Biochemist: The target is a polymer-forming cytoskeletal protein from candidate division MSBL1.

Target sequence: MGSEENKTVEYSGDVSGDYSGDFEVTVDFEKGRVEGTFRGGGFGIDVTGSVSDKGIKAEGSVMGQTVKISGKVSEDRSSIEGKWEVPRFGSGEWKGTKSQ

Starting minibinder: SEDYKIFKKYLKKFEKRNEKFAKRIKDAEKFEKQVREGFRFMRLYLRNMKEEAEAAGDDDEDTEEIFEEIKELKRELRKVERFFKREIRRKKRQ

Co-folded model of the target and the binder:
Amino acid sequence: MGSEENKTVEYSGDVSGDYSGDFEVTVDFEKGRVEGTFRGGGFGIDVTGSVSDKGIKAEGSVMGQTVKISGKVSEDRSSIEGKWEVPRFGSGEWKGTKSQ
Amino acid sequence: SEDYKIFKKYLKKFEKRNEKFAKRIKDAEKFEKQVREGFRFMRLYLRNMKEEAEAAGDDDEDTEEIFEEIKELKRELRKVERFFKREIRRKKRQ
């Protein structure tokens, strides 16, 4: 995607809760898109979604089950955090900071 | 059934991914935690599959087939569980 570097930010951090692991996401603030990978429980999934003034919403799938992801970006865009849920399987949190 | 195919596909992916992970990771406790969490997820999948079949159980033939599939998947899962239990023990000795 042809974005200026200061409009696209990469974040990484930890996934916790009923399952644990890590994540990496790229947030394109100009186009309002989020893409990335969440890992936990020995599985890894690709997620896609959107970002707006109201926060982040993204989705992925594991074994045919929807993974729901929601969250917020800090005002200075230095950090990102939120919640994840796989209905009937578990839920938790995710939290991270800008990647270099 | 569709659940059968999904489970078989992901069990194979889980096995391959974690065999590779086992070779790279040195932290045995982190490896063990990740693998145990994966087995918990897959056991919940089979439990949900069974519960759905029981809730829909007006068709004895379809229900019986799903229960037989679950039995097979449980056996496959146990084989993978035994493999990774050995890998965890081996890694803890190093």

Structural biologist: However plausible they seem, the structures and binding effects here are computed, not measured.

Biochemist: What happens with F14L/K33R in the binder?

Structural biologist: It ranks about the same, so the starting design remains the baseline. On the first helix, leucine covers target G42 and F43 as phenylalanine did. On the second, residue 33 only grazes target S20 either way. Nearby contacts shift, including a new salt bridge from binder R40 to target D18 and a lost hydrogen bond from binder N18 to target G42.

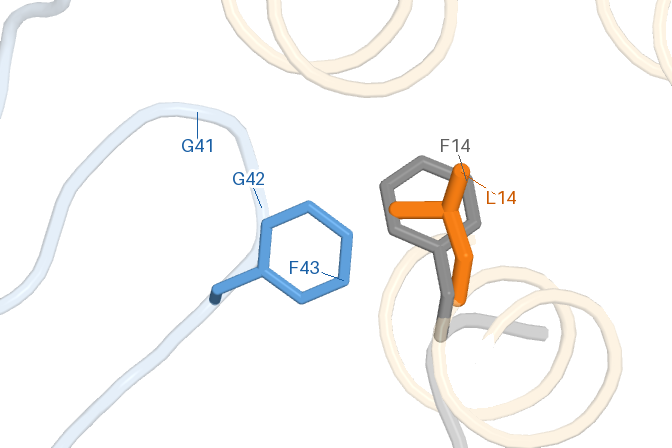
F14L near target G41, G42 and F43, with the old side chain gray, the new one orange and target residues blue. Dashes in these pictures mark polar contacts in a single prediction; some don't hold up in repeat predictions, and the text doesn't count them.

Biochemist: And Q34M/Y45W, both on the second helix?

Structural biologist: Computed binding goes down sharply. Methionine only brushes target G42, where glutamine rested, and binder N18 loses its hydrogen bond there. Tryptophan keeps tyrosine's contacts with target M63 and F89 but not Q65. This mutant alone cannot tell us which swap is responsible.

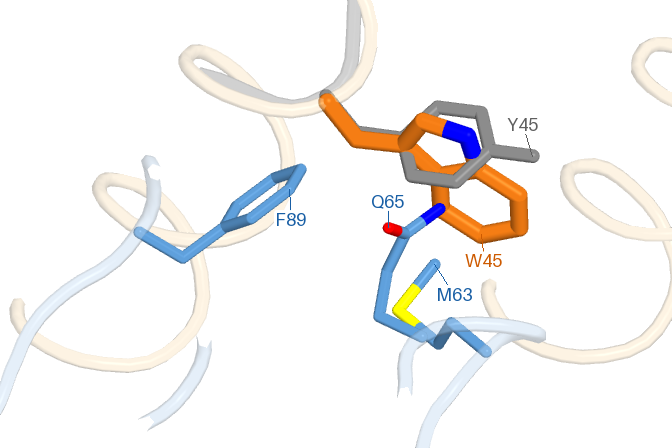
Y45W beside target M63, Q65 and F89.

Biochemist: What about reversing a charge with E37R?

Structural biologist: The calculation strongly disfavors it. Binder E37 lies against target Y19 and hydrogen-bonds to both the backbone and side chain of S20. With arginine, the model cannot place the residue reliably. A longer side chain that donates hydrogen bonds rather than accepting them probably suits that loop poorly.

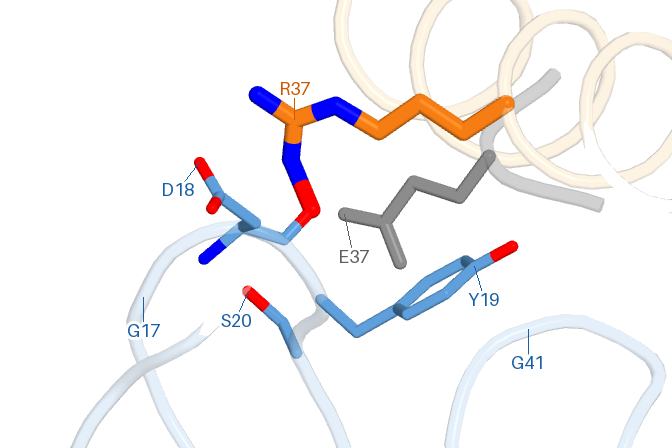
E37R with target D18, Y19, S20 and G41.

Biochemist: How does I6V/R40V fare?

Structural biologist: Its ranking is essentially unchanged. Valine at binder position 6 still reaches target M63. V40 gives up arginine's hydrogen bond to the target D18 backbone and most of its contact with Y19, which suggests those interactions are dispensable.

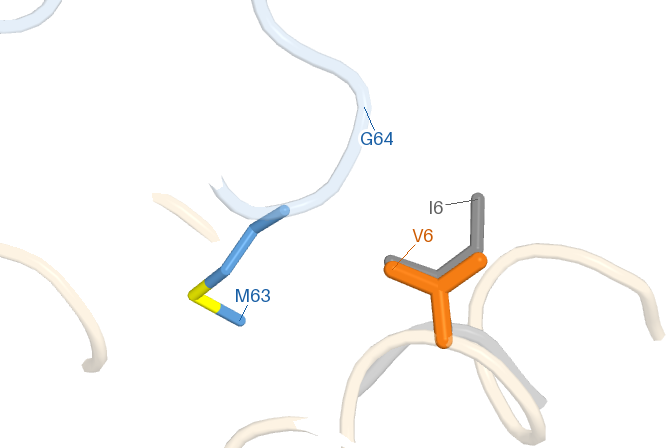
I6V next to target M63 and G64.

Biochemist: Suppose I6V is paired with F41Y instead?

Structural biologist: Again, computed binding holds level. V6 still meets target M63. Binder F41 sits among target Y19, F43, V62, M63, V86 and F89, a largely hydrophobic pocket. Tyrosine loses V86 but hydrogen-bonds to the V62 backbone, perhaps offsetting the cost of burying a hydroxyl.

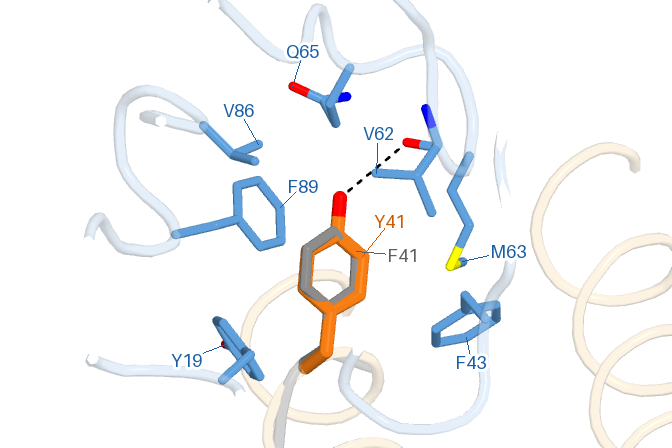
F41Y among target Y19, F43, V62, M63, V86 and F89.

Biochemist: What does F7A/E37V do?

Structural biologist: It is expected to reduce affinity greatly. Neither new residue has a dependable modelled position. Alanine removes the ring that met target M63, and valine cannot make glutamate's hydrogen bonds to target S20. Either loss could contribute.

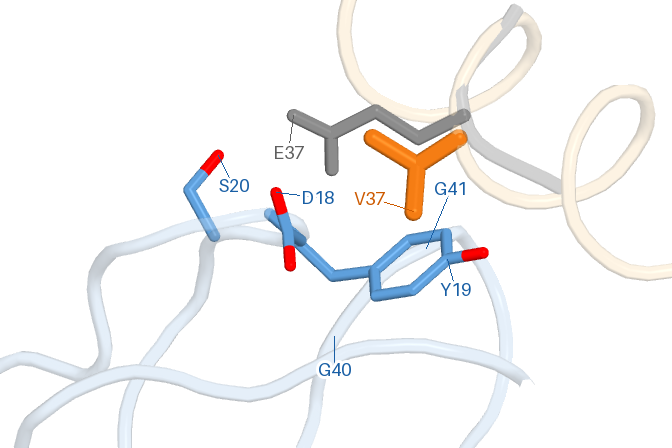
E37V, laid onto the earlier design's pose, near target Y19, S20 and G41.

Biochemist: And Q34M by itself?

Structural biologist: That is computed to be neutral, so the baseline stays. Methionine lies along target G41 and G42, much as glutamine lay against G42. This points to Y45W as the problem in the earlier pair, perhaps through its bulk, though the swaps may have interacted.

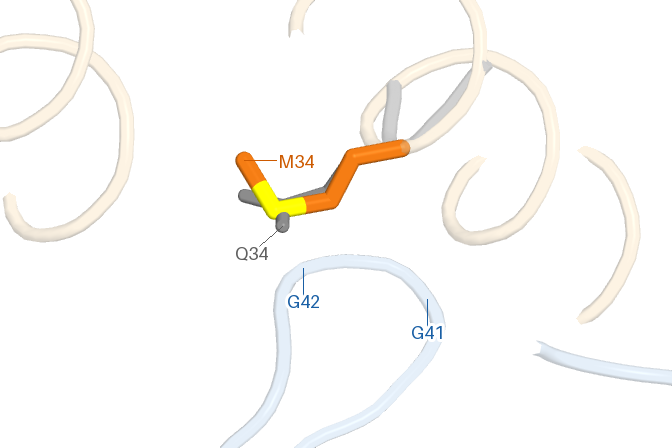
Q34M alongside target G41 and G42.

Biochemist: What comes of the threonine pair, G38T/F41T?

Structural biologist: It ranks far worse, and the placement of both residues becomes uncertain. Binder G38 comes close enough to target G41 for a hydrogen bond between their backbones, so a branched side chain may not fit. Threonine at binder position 41 would also leave much of the hydrophobic pocket empty. These effects cannot be separated here.

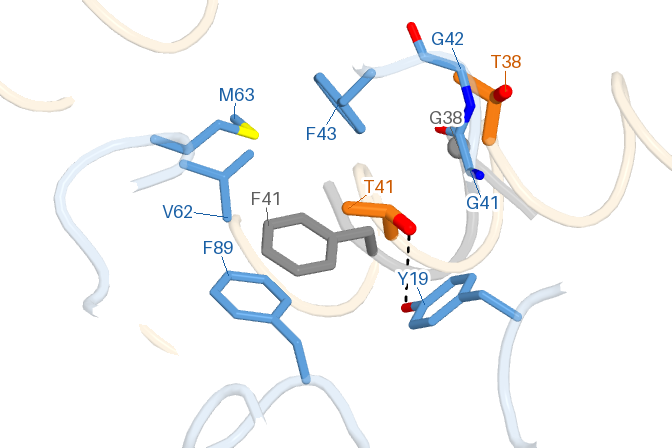
G38T/F41T with target Y19, G41, G42, F43, V62, M63 and F89.

Biochemist: How about removing the charge with E37Q?

Structural biologist: The calculation has no real preference. Glutamine preserves the contact with target Y19 and the hydrogen bonds to S20, although binder E51 loses its salt bridge to target R88. Position 37 seems to need the right length and a hydrogen-bond acceptor more than a negative charge.

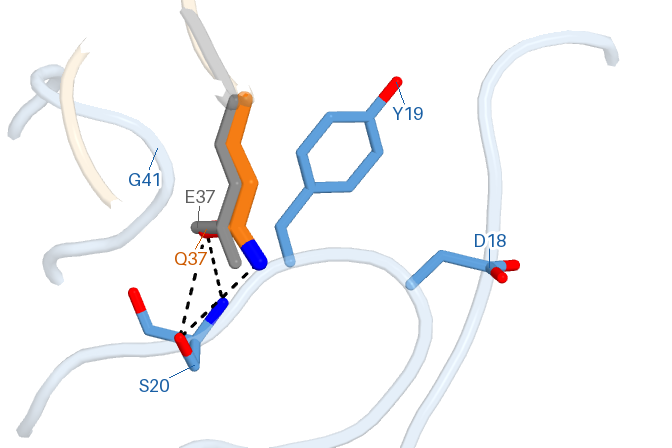
E37Q beside target D18, Y19, S20 and G41.

Biochemist: Back on the first helix, what about R17Y?

Structural biologist: Computed binding scarcely moves. Binder R17 touches target F43 and sits close to the like-charged R39. Tyrosine removes that pairing and settles against target G42, but the old contacts go, as does binder N18's hydrogen bond. The gains and losses may cancel.

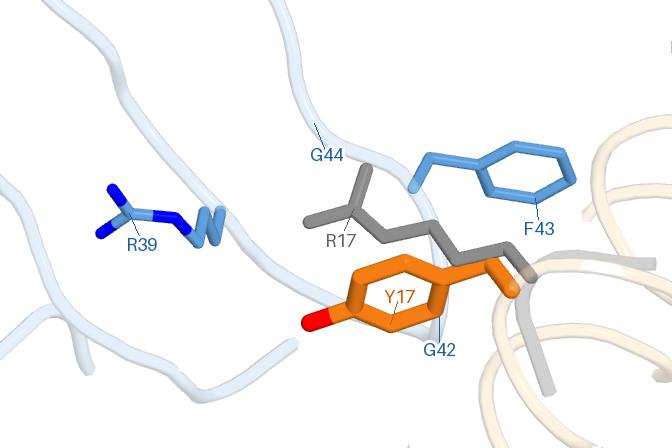
R17Y near target R39, G42, F43 and G44.

Biochemist: What is the result for E19T/Y45F?

Structural biologist: This mutant ranks better and becomes the baseline. Binder residue 19, on the first helix, makes no lasting target contact before or after. F45 keeps target M63 and F89 while losing Q65, and binder Y10 gains target V62. Phenylalanine plausibly suits those nonpolar neighbors, but neither swap can be credited individually.

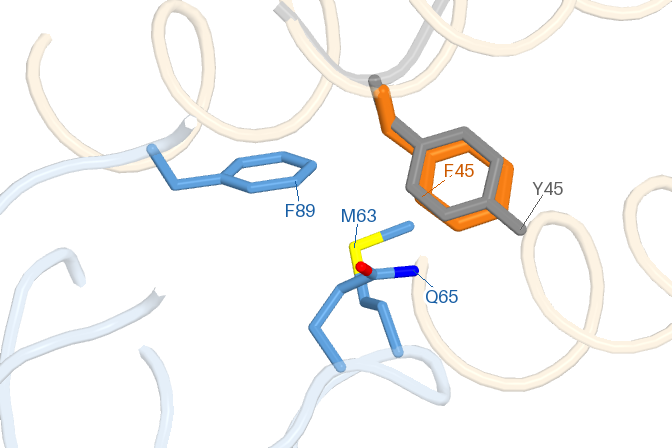
Y45F against target M63, Q65 and F89.

Biochemist: On that background, what does Y10M do?

Structural biologist: It is computed to be unfavorable, so Y10 stays. Methionine retains target F43 and M63 but misses V62. A flat, rigid ring may cover this surface better than a flexible chain.

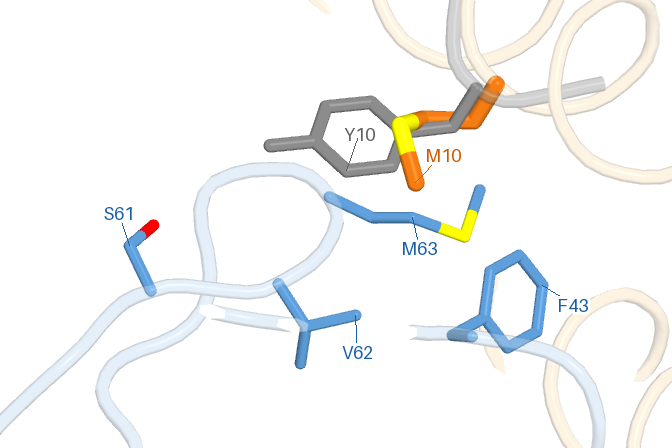
Y10M with target F43, S61, V62 and M63.

Biochemist: And a larger ring, F14W?

Structural biologist: Computed binding goes up, and W14 joins E19T/Y45F in the baseline. Tryptophan still covers target G42 and F43, and adds a hydrogen bond to the G41 backbone. Glycines leave their backbone accessible to an indole NH, which probably explains the gain. It comes even though binder Y10 loses target F43 and V62, and binder R17 loses F43.

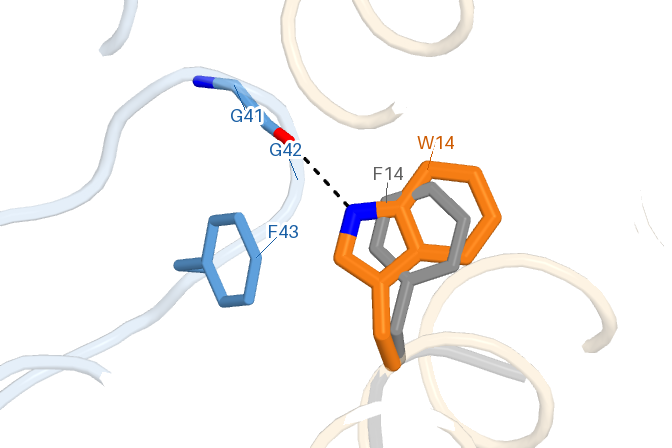
F14W over target G41, G42 and F43.

Biochemist: What if F45Y restores the original tyrosine?

Structural biologist: The two rank about equally, so F45 stays. Both rings touch target M63 and F89, though with tyrosine, binder F41 loses target V86. The hydroxyl seems to matter little here, which leaves the earlier E19T/Y45F gain without a clear explanation in the contacts.

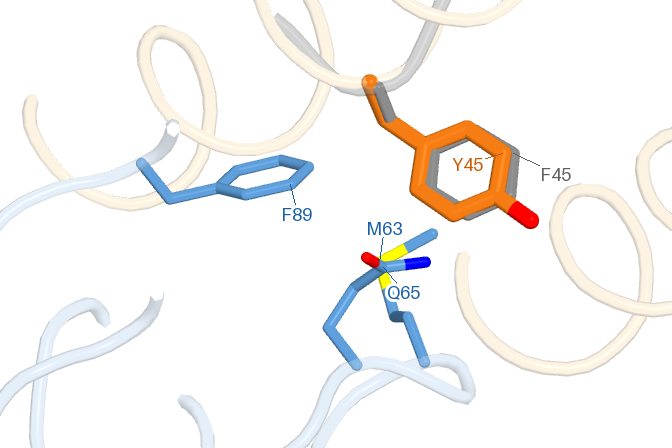
F45Y near target M63, Q65 and F89.

Biochemist: Where does F7S land?

Structural biologist: It ranks worse than the baseline. Serine hardly reaches target M63, which phenylalanine contacted directly. Binder Y10 and F45 pick up contacts while binder N48 loses target R88. Leaving M63 less covered is the likely cost, and may also have contributed to the F7A/E37V result.

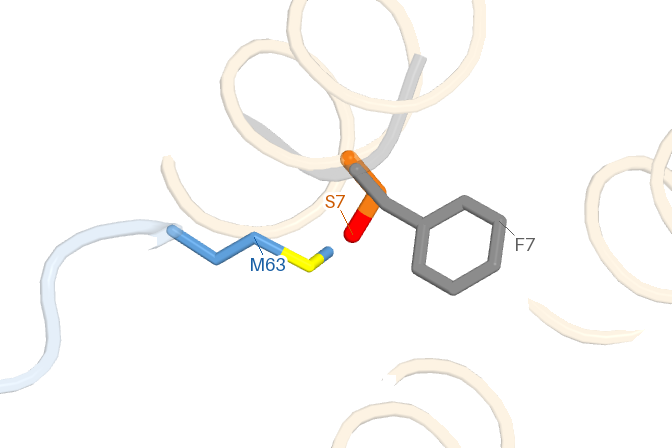
F7S facing target M63.

Biochemist: And I6V/Y10H?

Structural biologist: It is neither favored nor disfavored, so neither swap is kept. Both binder residues still touch target M63. Histidine's being tolerated fits the idea that position 10 prefers a ring, though methionine was assessed before W14 arrived.

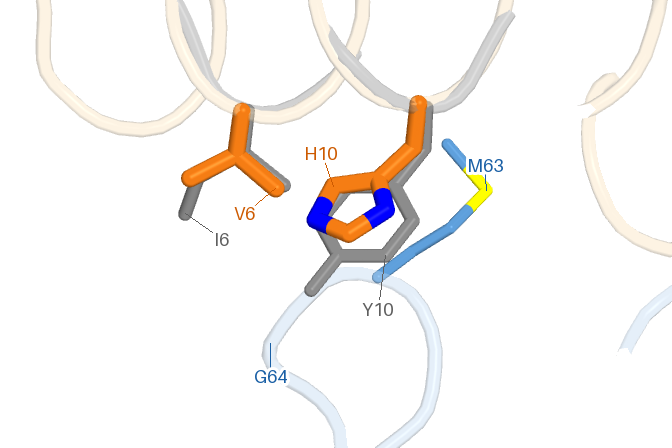
I6V/Y10H beside target M63 and G64.

Biochemist: Which design comes out best overall?

Structural biologist: The one carrying F14W/E19T/Y45F. It ranks far better than the start, and its interface is predicted with confidence.

Final sequence: SEDYKIFKKYLKKWEKRNTKFAKRIKDAEKFEKQVREGFRFMRLFLRNMKEEAEAAGDDDEDTEEIFEEIKELKRELRKVERFFKREIRRKKRQ

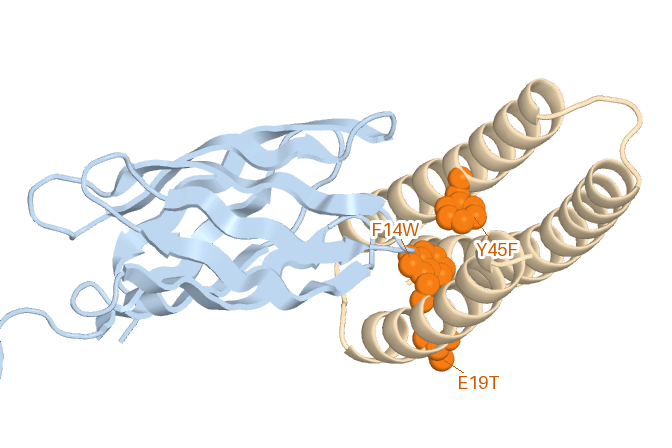
The final complex, with the target pale blue, the binder pale orange and side chains that differ from the start as orange spheres.

Biochemist: So what does this target want from a binder?

Structural biologist: The predictions favor a hydrophobic cluster around target F43, M63 and F89. The binder supplies phenylalanine at 7, a ring at 10, and phenylalanine or tyrosine at 41 and 45, with tryptophan at 14 also hydrogen-bonding to the target's glycine loop. Binder M42 and L44 extend that cluster, and E52 pairs with target R88, though these three were never varied.

Beside the cluster, the predictions favor glutamate or glutamine at binder position 37 to hydrogen-bond with target S20, and the close backbone approach argues for keeping binder G38. Binder positions 6, 17, 33, 34 and 40 tolerate the conservative or edge swaps seen in the neutral mutants. Avoid arginine at 37, serine at 7 and methionine at 10. Tryptophan at 45, alanine at 7, valine at 37 and threonine at 38 or 41 also look risky, though that evidence comes only from paired swaps.